The binder covers a mostly helical surface of MtbC1, a methanogenic corrinoid protein from Solirubrobacter. The helices present aromatic and small nonpolar side chains among charged ones, and the adjoining loops add prolines, alanine and further charges. The binder is a nanobody (VHH), with residues numbered sequentially along each chain rather than by an antibody scheme.

Target sequence: MSLDEHRTDFLDALLARDSARARGVVEAALENGTPVPDLYLSVLAPALREVGHRWAMGELNVAEEHYATAIAQSILDGLSRRLPRAERDGRLAVVTGTPGEQHALGARMVGDFLEADGWEVIQLGPGVPAEDLFALVEREQPDLVALSTATAGALDGVAEVLGGLARLSPRPFVVAGGQVWTASTRSTALELGADHVEQDPRQLVAYLYERIPPPG

Starting nanobody: QLQLVESGGGLVQAGGSLRLSCTASGFARTMGWFRQGPGKEREFVASILIILSNTNYADSVKGRFTISRDNAKNTLYLQMNSLKSEDTAVYYCAAGDRVLLKEVIGPDDVDYWGKGTRVTVSS

In silico complex, binder last:
């Protein structure tokens, strides 16, 4: 069964409020040798994006969206423990959503993948004000701040965060990611102060290993 | 001291397929395949990052070769399809701690080598 077929089955299970079926799709894929990152990026994330889209269009109510999200979050918790893991290597990242964002899926995936690759990760929940983020970054002195932004409504928050991080001394390395960025809009994130833009968390982690290699 | 043991080489006719295996004795962040044809220098074929399964291929093998890994068996595979006479080479399993995703990777970037397995593609 292809990744597209798994994604379709998974989405159908979420829409049917069938948690056992959703888990069964994931377990069958794992038994057939599907890599865990493929399940994150090609099955779970696209399905949750579709649930969110249908909710925004009025095709799902809040209870249906929450149920689907809760099932998916439970499954992600199990998947994160199945990632192959490097030992901690001394690199520190702060991973956060943008102020004004309510959904943390992108930040969750980045954090899980960075931890698998040996980073220590301070994973922030939604709703952290920019001032508190700046204070945390000044205190913890991370090697990386990864900012995930899902929607255009959060772009004022992006400008505030990127501008503020760029003024810190020492300045952290800052990556902008999330669904809001496209090939035509990535230059805007760079102009706002991001050091790199990457929408694919798997490619981001690989890029960061070369750009910010483990010490020693 | 990571040990890499290849198997699966042999004689195959052009257009045929062959699957190489490499079993590793421990963890490496990157594994891959190089090859050395007659009178040629050792060249990059394919690589995979073990943690997140990112893959990279030399242009000459894209679409024909597939690298994969069985984490439970700590075994790397190279599925070679649509083989050509120019694919004739000794194929070496390779491993290292560097991430070698974006560019042509030279032998100097490799920390550990297997002994190699010979692939001969006849016309």
């Amino acid at each position: 069964m292809s990744l597209d077929e798994h994604r379709t089955d998974f989405l159908d299970a979420l829409l049917a409020r069938d948690s056992a079926r959703a888990r069964g799709v994931v377990e069958a894929a794992l038994e057939n040798g599907t890599p865990v990152p493929d399940l994150y990026l090609s099955v779970l994330a696209p399905a949750l994006r579709e649930v969110g889209h249908r909710w925004a269009m009025g095709e799902l109510n809040v209870a249906e969206e929450h149920y689907a999200t809760a099932i998916a979050q439970s499954i992600l918790d199990g998947l994160s423990r199945r990632l192959p893991r490097a030992e901690r290597d001394g690199r520190l990242a702060v991973v956060t959503g943008t102020p004004g964002e309510q959904h943390a899926l992108g930040a969750r995936m980045v954090g899980d993948f960075l931890e698998a690759d040996g980073w220590e990760v301070i994973q922030l929940g939604p709703g952290v004000p920019a001032e508190d983020l700046f204070a945390l970054v000044e205190r913890e002195q991370p090697d990386l701040v990864a900012l995930s932004t899902a929607t255009a409504g959060a772009l004022d928050g992006v400008a505030e965060v990127l501008g503020g991080l760029a003024r810190l001394s020492p300045r952290p390395f800052v990556v902008a990611g999330g669904q809001v960025w496209t090939a035509s809009t990535r230059s805007t994130a760079l102009e706002l102060g991001a050091d790199h833009v990457e929408q694919d968390p798997r490619q981001l982690v690989a890029y960061l290993y070369e750009r910010i290699p483990p010490p020693g | 001291q990571l040990q890499l043991v290849e198997s699966g080489g042999g004689l195959v006719q052009a257009g045929g397929s062959l699957r190489l295996s490499c079993t590793a004795s421990g963890f490496a962040r990157t594994m891959g395949w190089f090859r050395q044809g007659p009178g040629k220098e050792r060249e990059f074929v394919a690589s995979i990052l073990i943690i997140l399964s990112n893959t990279n291929y030399a242009d000459s093998v894209k679409g024909r070769f597939t690298i994969s890994r069985d984490n439970a068996k700590n075994t790397l595979y190279l599925q070679m399809n649509s083989l050509k006479s120019e694919d004739t080479a000794v194929y070496y399993c390779a491993a290292g701690d560097r991430v070698l995703l974006k560019e042509v990777i030279g032998p100097d970037d490799v920390d550990y080598w297997g002994k190699g397995t010979r692939v001969t593609v006849s016309s």

All structures, and every verdict on how a change affects binding, are computed rather than measured. Each step alters the working design, meaning the best nanobody so far, and is compared with it.

## Step 1: D97G/V99S/L100Q/L101V

With D97G/V99S/L100Q/L101V, predicted binding is reduced. In the starting nanobody's third binding loop, D97 makes a backbone hydrogen bond to target Y209, V99 rests on target A206 and Y209, L100 grazes target E210, and L101 meets target A206. The variant cannot be placed reliably. Smaller or more polar side chains probably cover this helix less well, but no single change can be blamed.

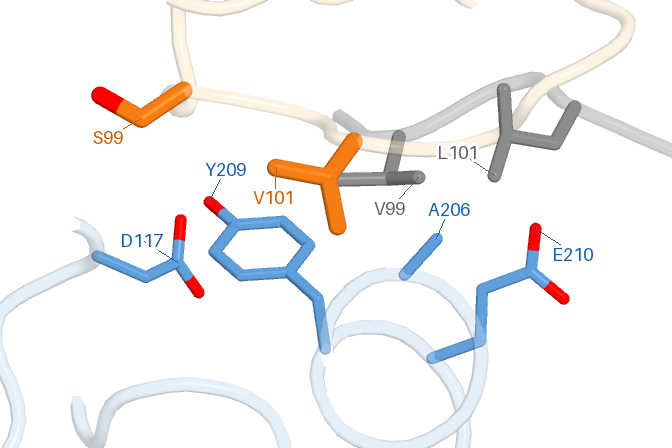
L101V and V99S laid onto the earlier pose near target A206, Y209 and E210, with old side chains gray, new ones orange and target residues blue. Throughout, dashed lines are the polar contacts of just the one model drawn; the text follows the consensus of the predictions, so the two can differ.

## Step 2: L52G

L52G lowers predicted affinity. The binder's leucine sits against target P37, F113, R202 and V205, a largely hydrophobic patch. Glycine has no side chain to cover it and also loosens the backbone. Either could explain the loss, though there is no dependable model of the new complex.

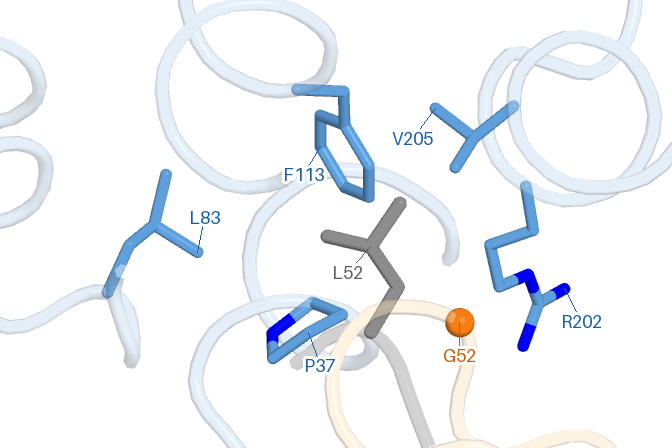
L52G beside target P37, F113, R202 and V205.

## Step 3: I50L

Computed binding goes down with I50L. Binder I50 only brushes target P84, and the variant's position on the target is uncertain, so contacts explain little. Leucine is the same size as isoleucine but branches farther from the backbone, which suggests that shape matters here.

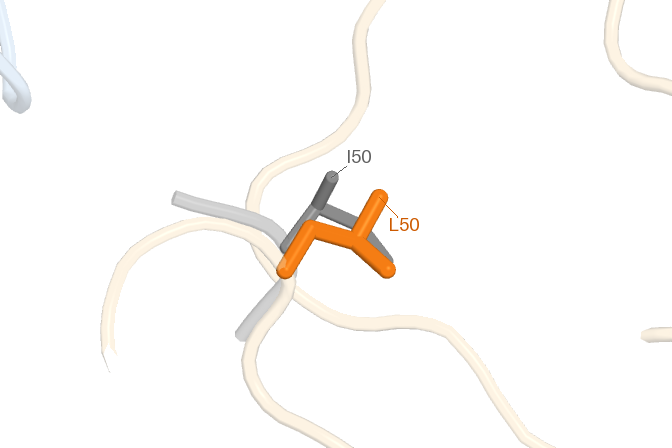
I50L, with no target residue close enough to be drawn.

## Step 4: R98L

R98L brings a predicted loss. The binder's arginine makes only glancing contact with target Y209, and the leucine variant yields no trustworthy arrangement. So light a contact hardly accounts for the result; the arginine's charge or reach may matter near this helix, which also carries the acidic target E210.

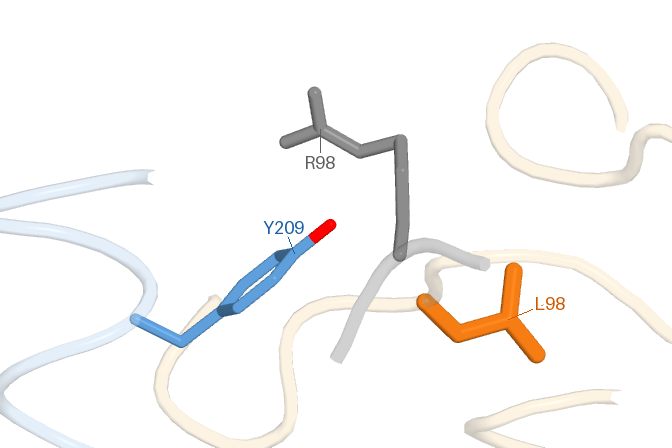
R98L next to target Y209.

## Step 5: R29Q/S53D/V99L/L101F

Predicted affinity falls sharply with R29Q/S53D/V99L/L101F. Binder R29 forms a salt bridge with target D117, hydrogen-bonds to its backbone and leans on target Y209, despite the like charge of target R91 nearby. Glutamine cannot keep that salt bridge. The other changes put a negative charge by target P35 and more bulk by target A206. With no reliable structure, their separate effects are unknown.

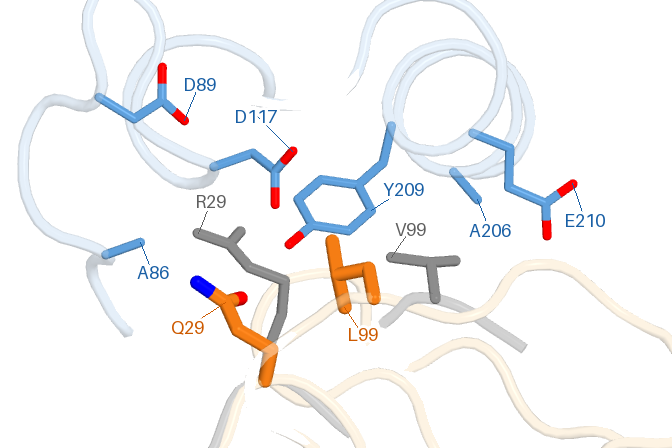
R29Q and V99L laid onto the earlier pose, with target D117, A206 and Y209.

## Step 6: F27M/R29Y/L52P/L100N

F27M/R29Y/L52P/L100N produces a large predicted loss. The binder gives up the aromatic ring on target A86, the charge paired with target D117, the leucine on the target's F113 patch and the leucine skimming target E210. Proline may also distort its loop. The variant has no clear placement, and several of these changes could contribute.

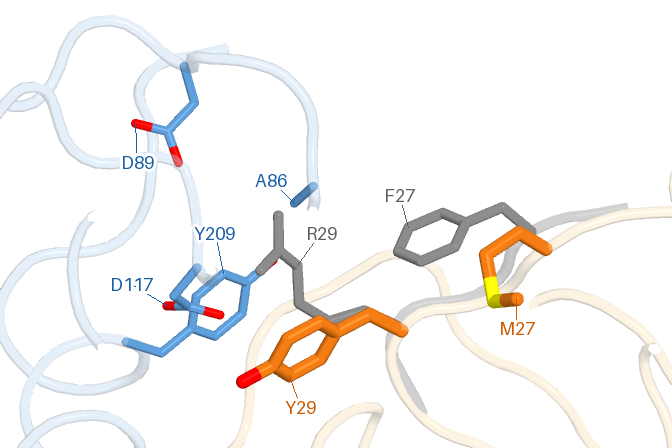
R29Y and F27M laid onto the earlier pose, with target A86, D89, D117 and Y209.

## Step 7: R29G

R29G alone reduces predicted binding. Glycine can supply neither the salt bridge to target D117 nor the long side chain that lies against target Y209. Although the new complex is uncertain, the arginine appears to be worth more than any repulsion from target R91 costs. The starting nanobody is still the working design.

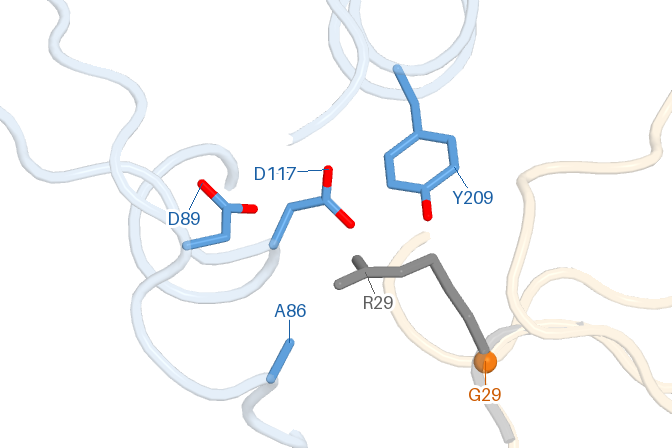
R29G laid onto the earlier pose near target D89, D117 and Y209.

## Step 8: I50V

With I50V, predicted binding is improved, and the change is carried forward. Valine brushes target P84 just as isoleucine does, so the contacts show no reason for the gain. Taken with the loss for leucine, the result suggests that binder position 50 prefers a compact side chain branched close to the backbone.

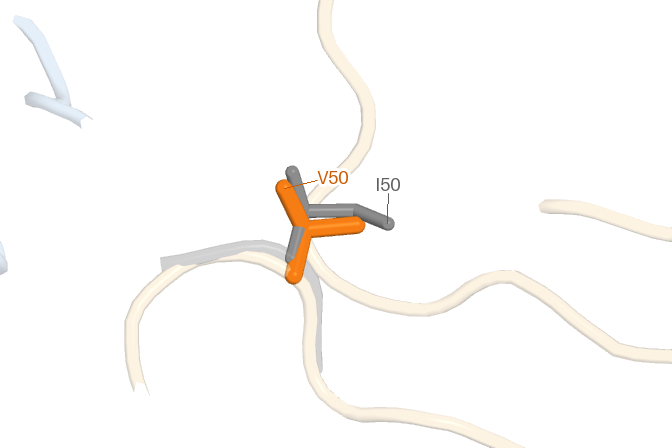
I50V, with no target residue near enough to appear.

## Step 9: L52A

L52A sends computed binding down. In the working design, L52 contacts target P37, F113, R202 and V205 and has a backbone hydrogen bond to R202. Alanine keeps only the packing against R202, a target residue with which binder N54 also loses touch. New contacts from binder F27 to target R85 and binder R98 to target Y209 do not compensate. Like glycine, alanine seems too small for this patch.

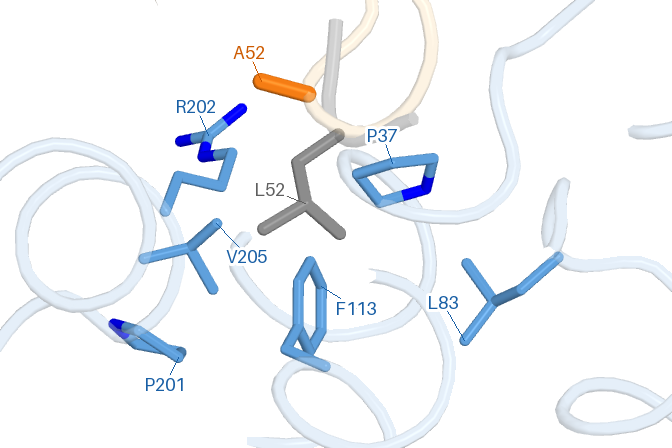
L52A among target P37, F113, R202 and V205.

## Step 10: D97V

Predicted affinity rises with D97V, which joins the working design. The backbone hydrogen bond to target Y209 disappears, and valine makes no lasting target contact. Elsewhere, binder F27 gains target P84 and R85, binder R29 trades target Y209 for P214, and binder L52 leaves target P37. The benefit may be indirect, arising from a reshaped loop or from removing a negative charge near the target's acidic residues.

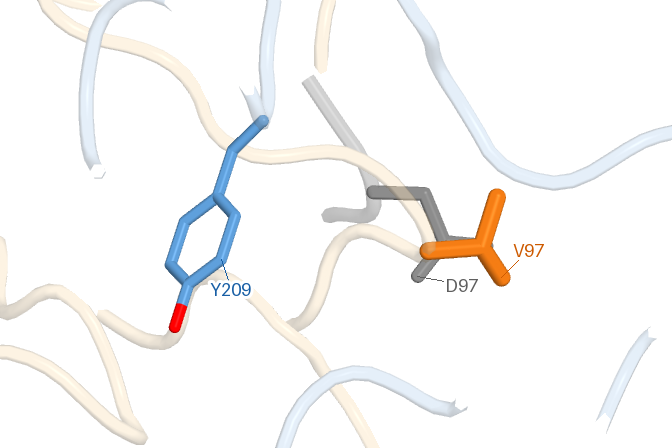
D97V beside target Y209.

## Step 11: L52F

L52F gives a predicted gain and is kept. At this stage the binder's leucine lies against target F113, V205, A206 and Y209; phenylalanine holds F113 and V205 and reaches P201 and R202 instead of the others. Around target Y209, binder R29, V97 and R98 come into contact as I51 and V99 withdraw, and R29 leaves target P214. Given the losses for glycine and alanine, a large hydrophobic side chain seems to fill this patch best, perhaps helped by aromatic contact with target F113.

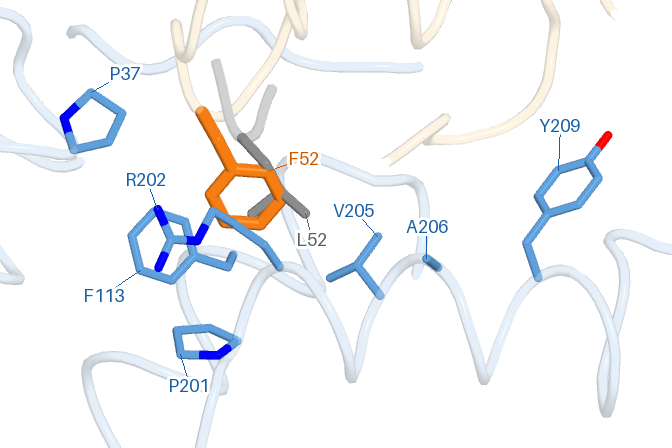
L52F with target F113, P201, R202 and V205.

## Step 12: I105L

I105L leaves predicted binding essentially unchanged and is not adopted. Neither side chain at binder position 105 has a persistent contact with the target, which fits a neutral swap. Binder R98 loses its packing against target E210, at no evident cost.

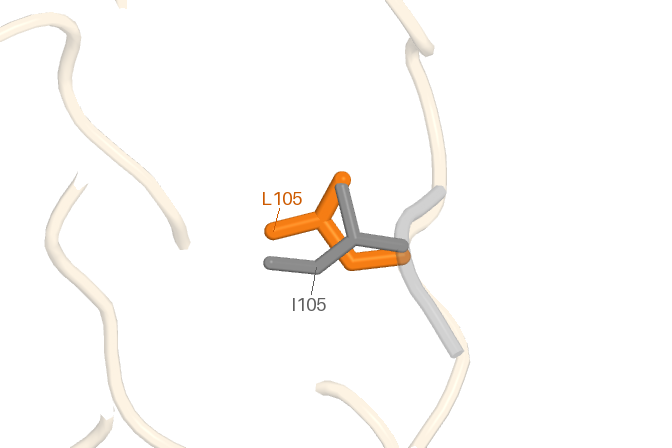
I105L, with no target residue within drawing range.

## Step 13: P107V

Computed binding holds about level with P107V, so the working design keeps its proline. Neither proline nor valine engages the target steadily, and the binder's loop apparently tolerates losing the backbone constraint of the proline ring.

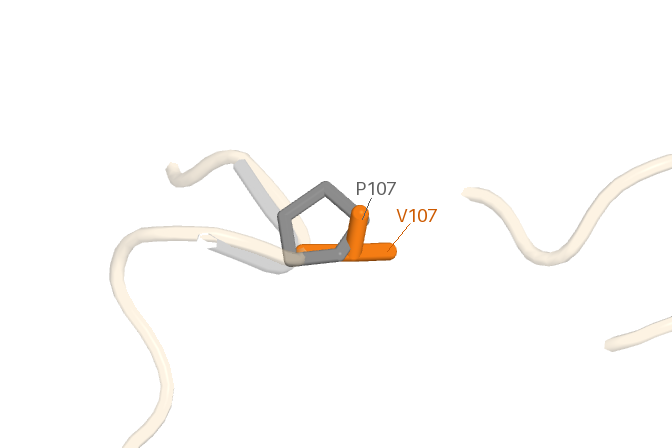
P107V, with no target residue close enough to show.

## Step 14: R29G/I51L/F52L/L101N

Under R29G/I51L/F52L/L101N, predicted binding is greatly reduced. R29G removes the salt bridge to target D117 and F52L takes the ring off the target's F113 patch, both unfavorable in earlier single comparisons. I51L reshapes the side chain on target A116 and D117, while L101N puts a polar amide where leucine meets target Q203 and A206. No credible complex emerges, and each change's share is unresolved.

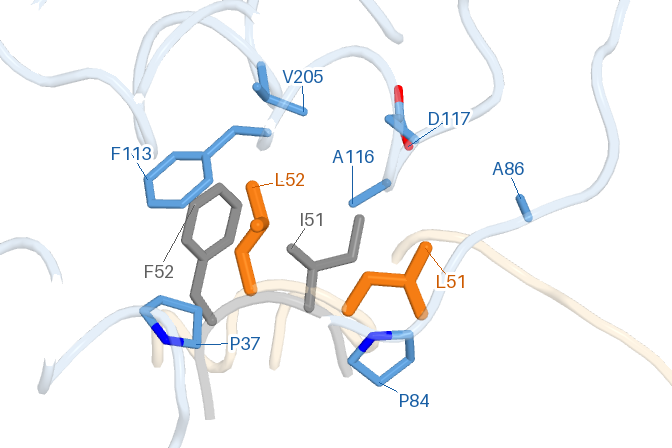
I51L and F52L near target F113, A116, D117 and V205.

## Step 15: L101W

L101W causes a steep fall in predicted affinity. The binder's leucine touches target Q203 and A206, whereas tryptophan retains only A206. Binder V97 loses target Y209, and binder R98 loses both its packing and the salt bridge it makes with target E210 in the working design. Binder F52 gains target P37, without making up the difference. The bulky indole probably displaces the loop, so that one change costs its neighbors their contacts.

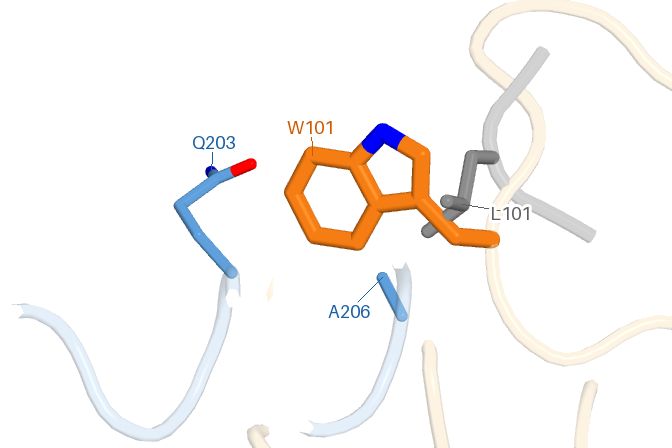
L101W by target Q203 and A206, with the old binder laid onto the new pose.

## Step 16: F27Y/R29L/I51K/F52S

Computed binding goes far down with F27Y/R29L/I51K/F52S. The changes add a hydroxyl near target R85 and A86, remove the arginine paired with target D117, put a charge where isoleucine covers target A116 and D117, and leave a small polar serine for the target's F113 patch. The variant cannot be positioned with confidence. Earlier steps make binder positions 29 and 52 likely contributors, though neither is isolated here.

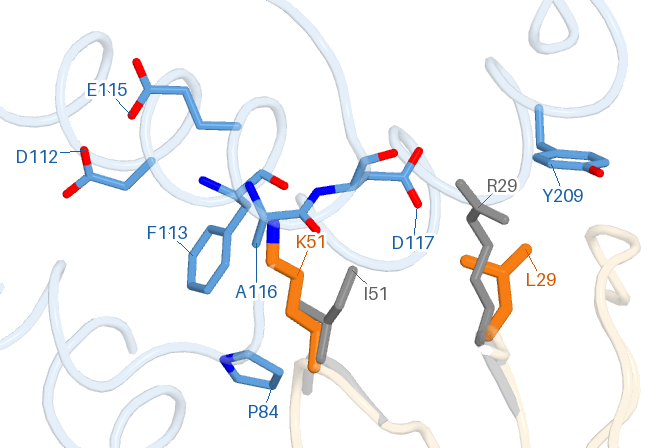
R29L and I51K laid onto the earlier pose, with target F113, A116, D117 and Y209.

## Step 17: F27W/I105L/P107V/V110M

F27W/I105L/P107V/V110M improves predicted binding, and the whole set is kept. Binder W27 preserves the phenylalanine's contacts with target R85 and A86 and extends to P84. Binder R29 stops packing against target D117 but keeps the salt bridge. Binder positions 105, 107 and 110 have no stable target contact before or after. Since I105L and P107V are each about neutral alone, the broader ring is a plausible source of the gain, but V110M or a combined effect cannot be excluded.

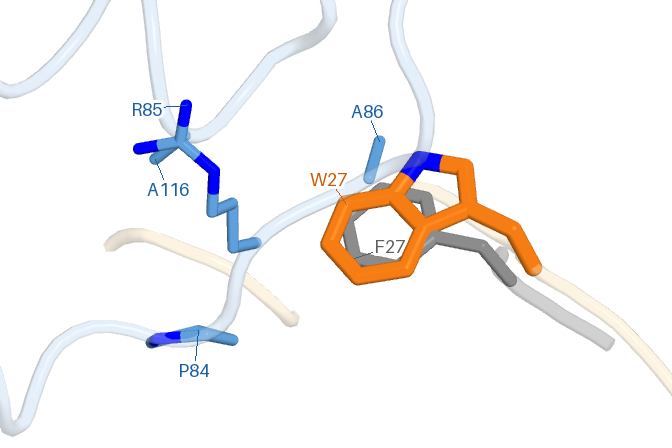
F27W against target P84, R85 and A86.

## The resulting design

The best design overall carries F27W/I50V/L52F/D97V/I105L/P107V/V110M. Its predicted binding is greatly improved over the start, and its interface is modelled with confidence.

Final sequence: QLQLVESGGGLVQAGGSLRLSCTASGWARTMGWFRQGPGKEREFVASILVIFSNTNYADSVKGRFTISRDNAKNTLYLQMNSLKSEDTAVYYCAAGVRVLLKEVLGVDDMDYWGKGTRVTVSS

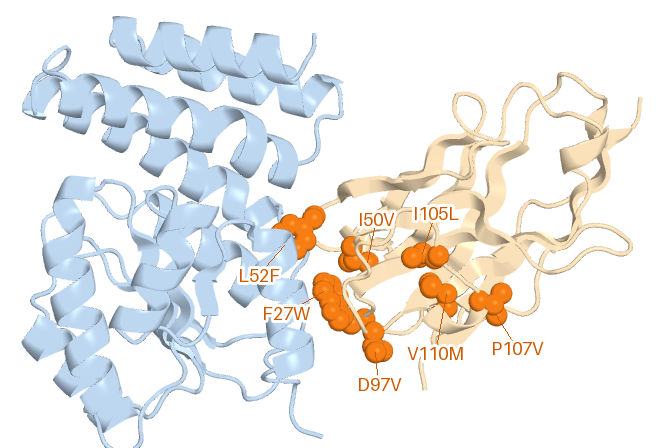
The whole final complex, with the target pale blue, the binder pale orange and side chains that differ from the start as orange spheres.

## What this target wants

The predictions favor a large hydrophobic side chain at binder position 52, with phenylalanine the best of those tried against target F113, P201, R202 and V205. They also favor arginines at binder positions 29 and 98, which in the final model pair with target D117 and E210 respectively and both lie against target Y209. Valine is preferred at binder positions 50 and 97, for reasons the contacts leave unclear.

At binder position 101, leucine suits the helix around target Q203 far better than tryptophan does. Support is less direct for binder W27 along the target's P84 to A86 loop, binder I51 on target A116 and D117, and binder V99 on target A206, because these positions change only in groups.

The predictions argue against shrinking binder position 52, replacing either arginine with an uncharged residue, placing leucine at 50 or crowding 101 with a large ring. Binder positions 105 and 107 make no steady contact and tolerate the hydrophobic swaps tried.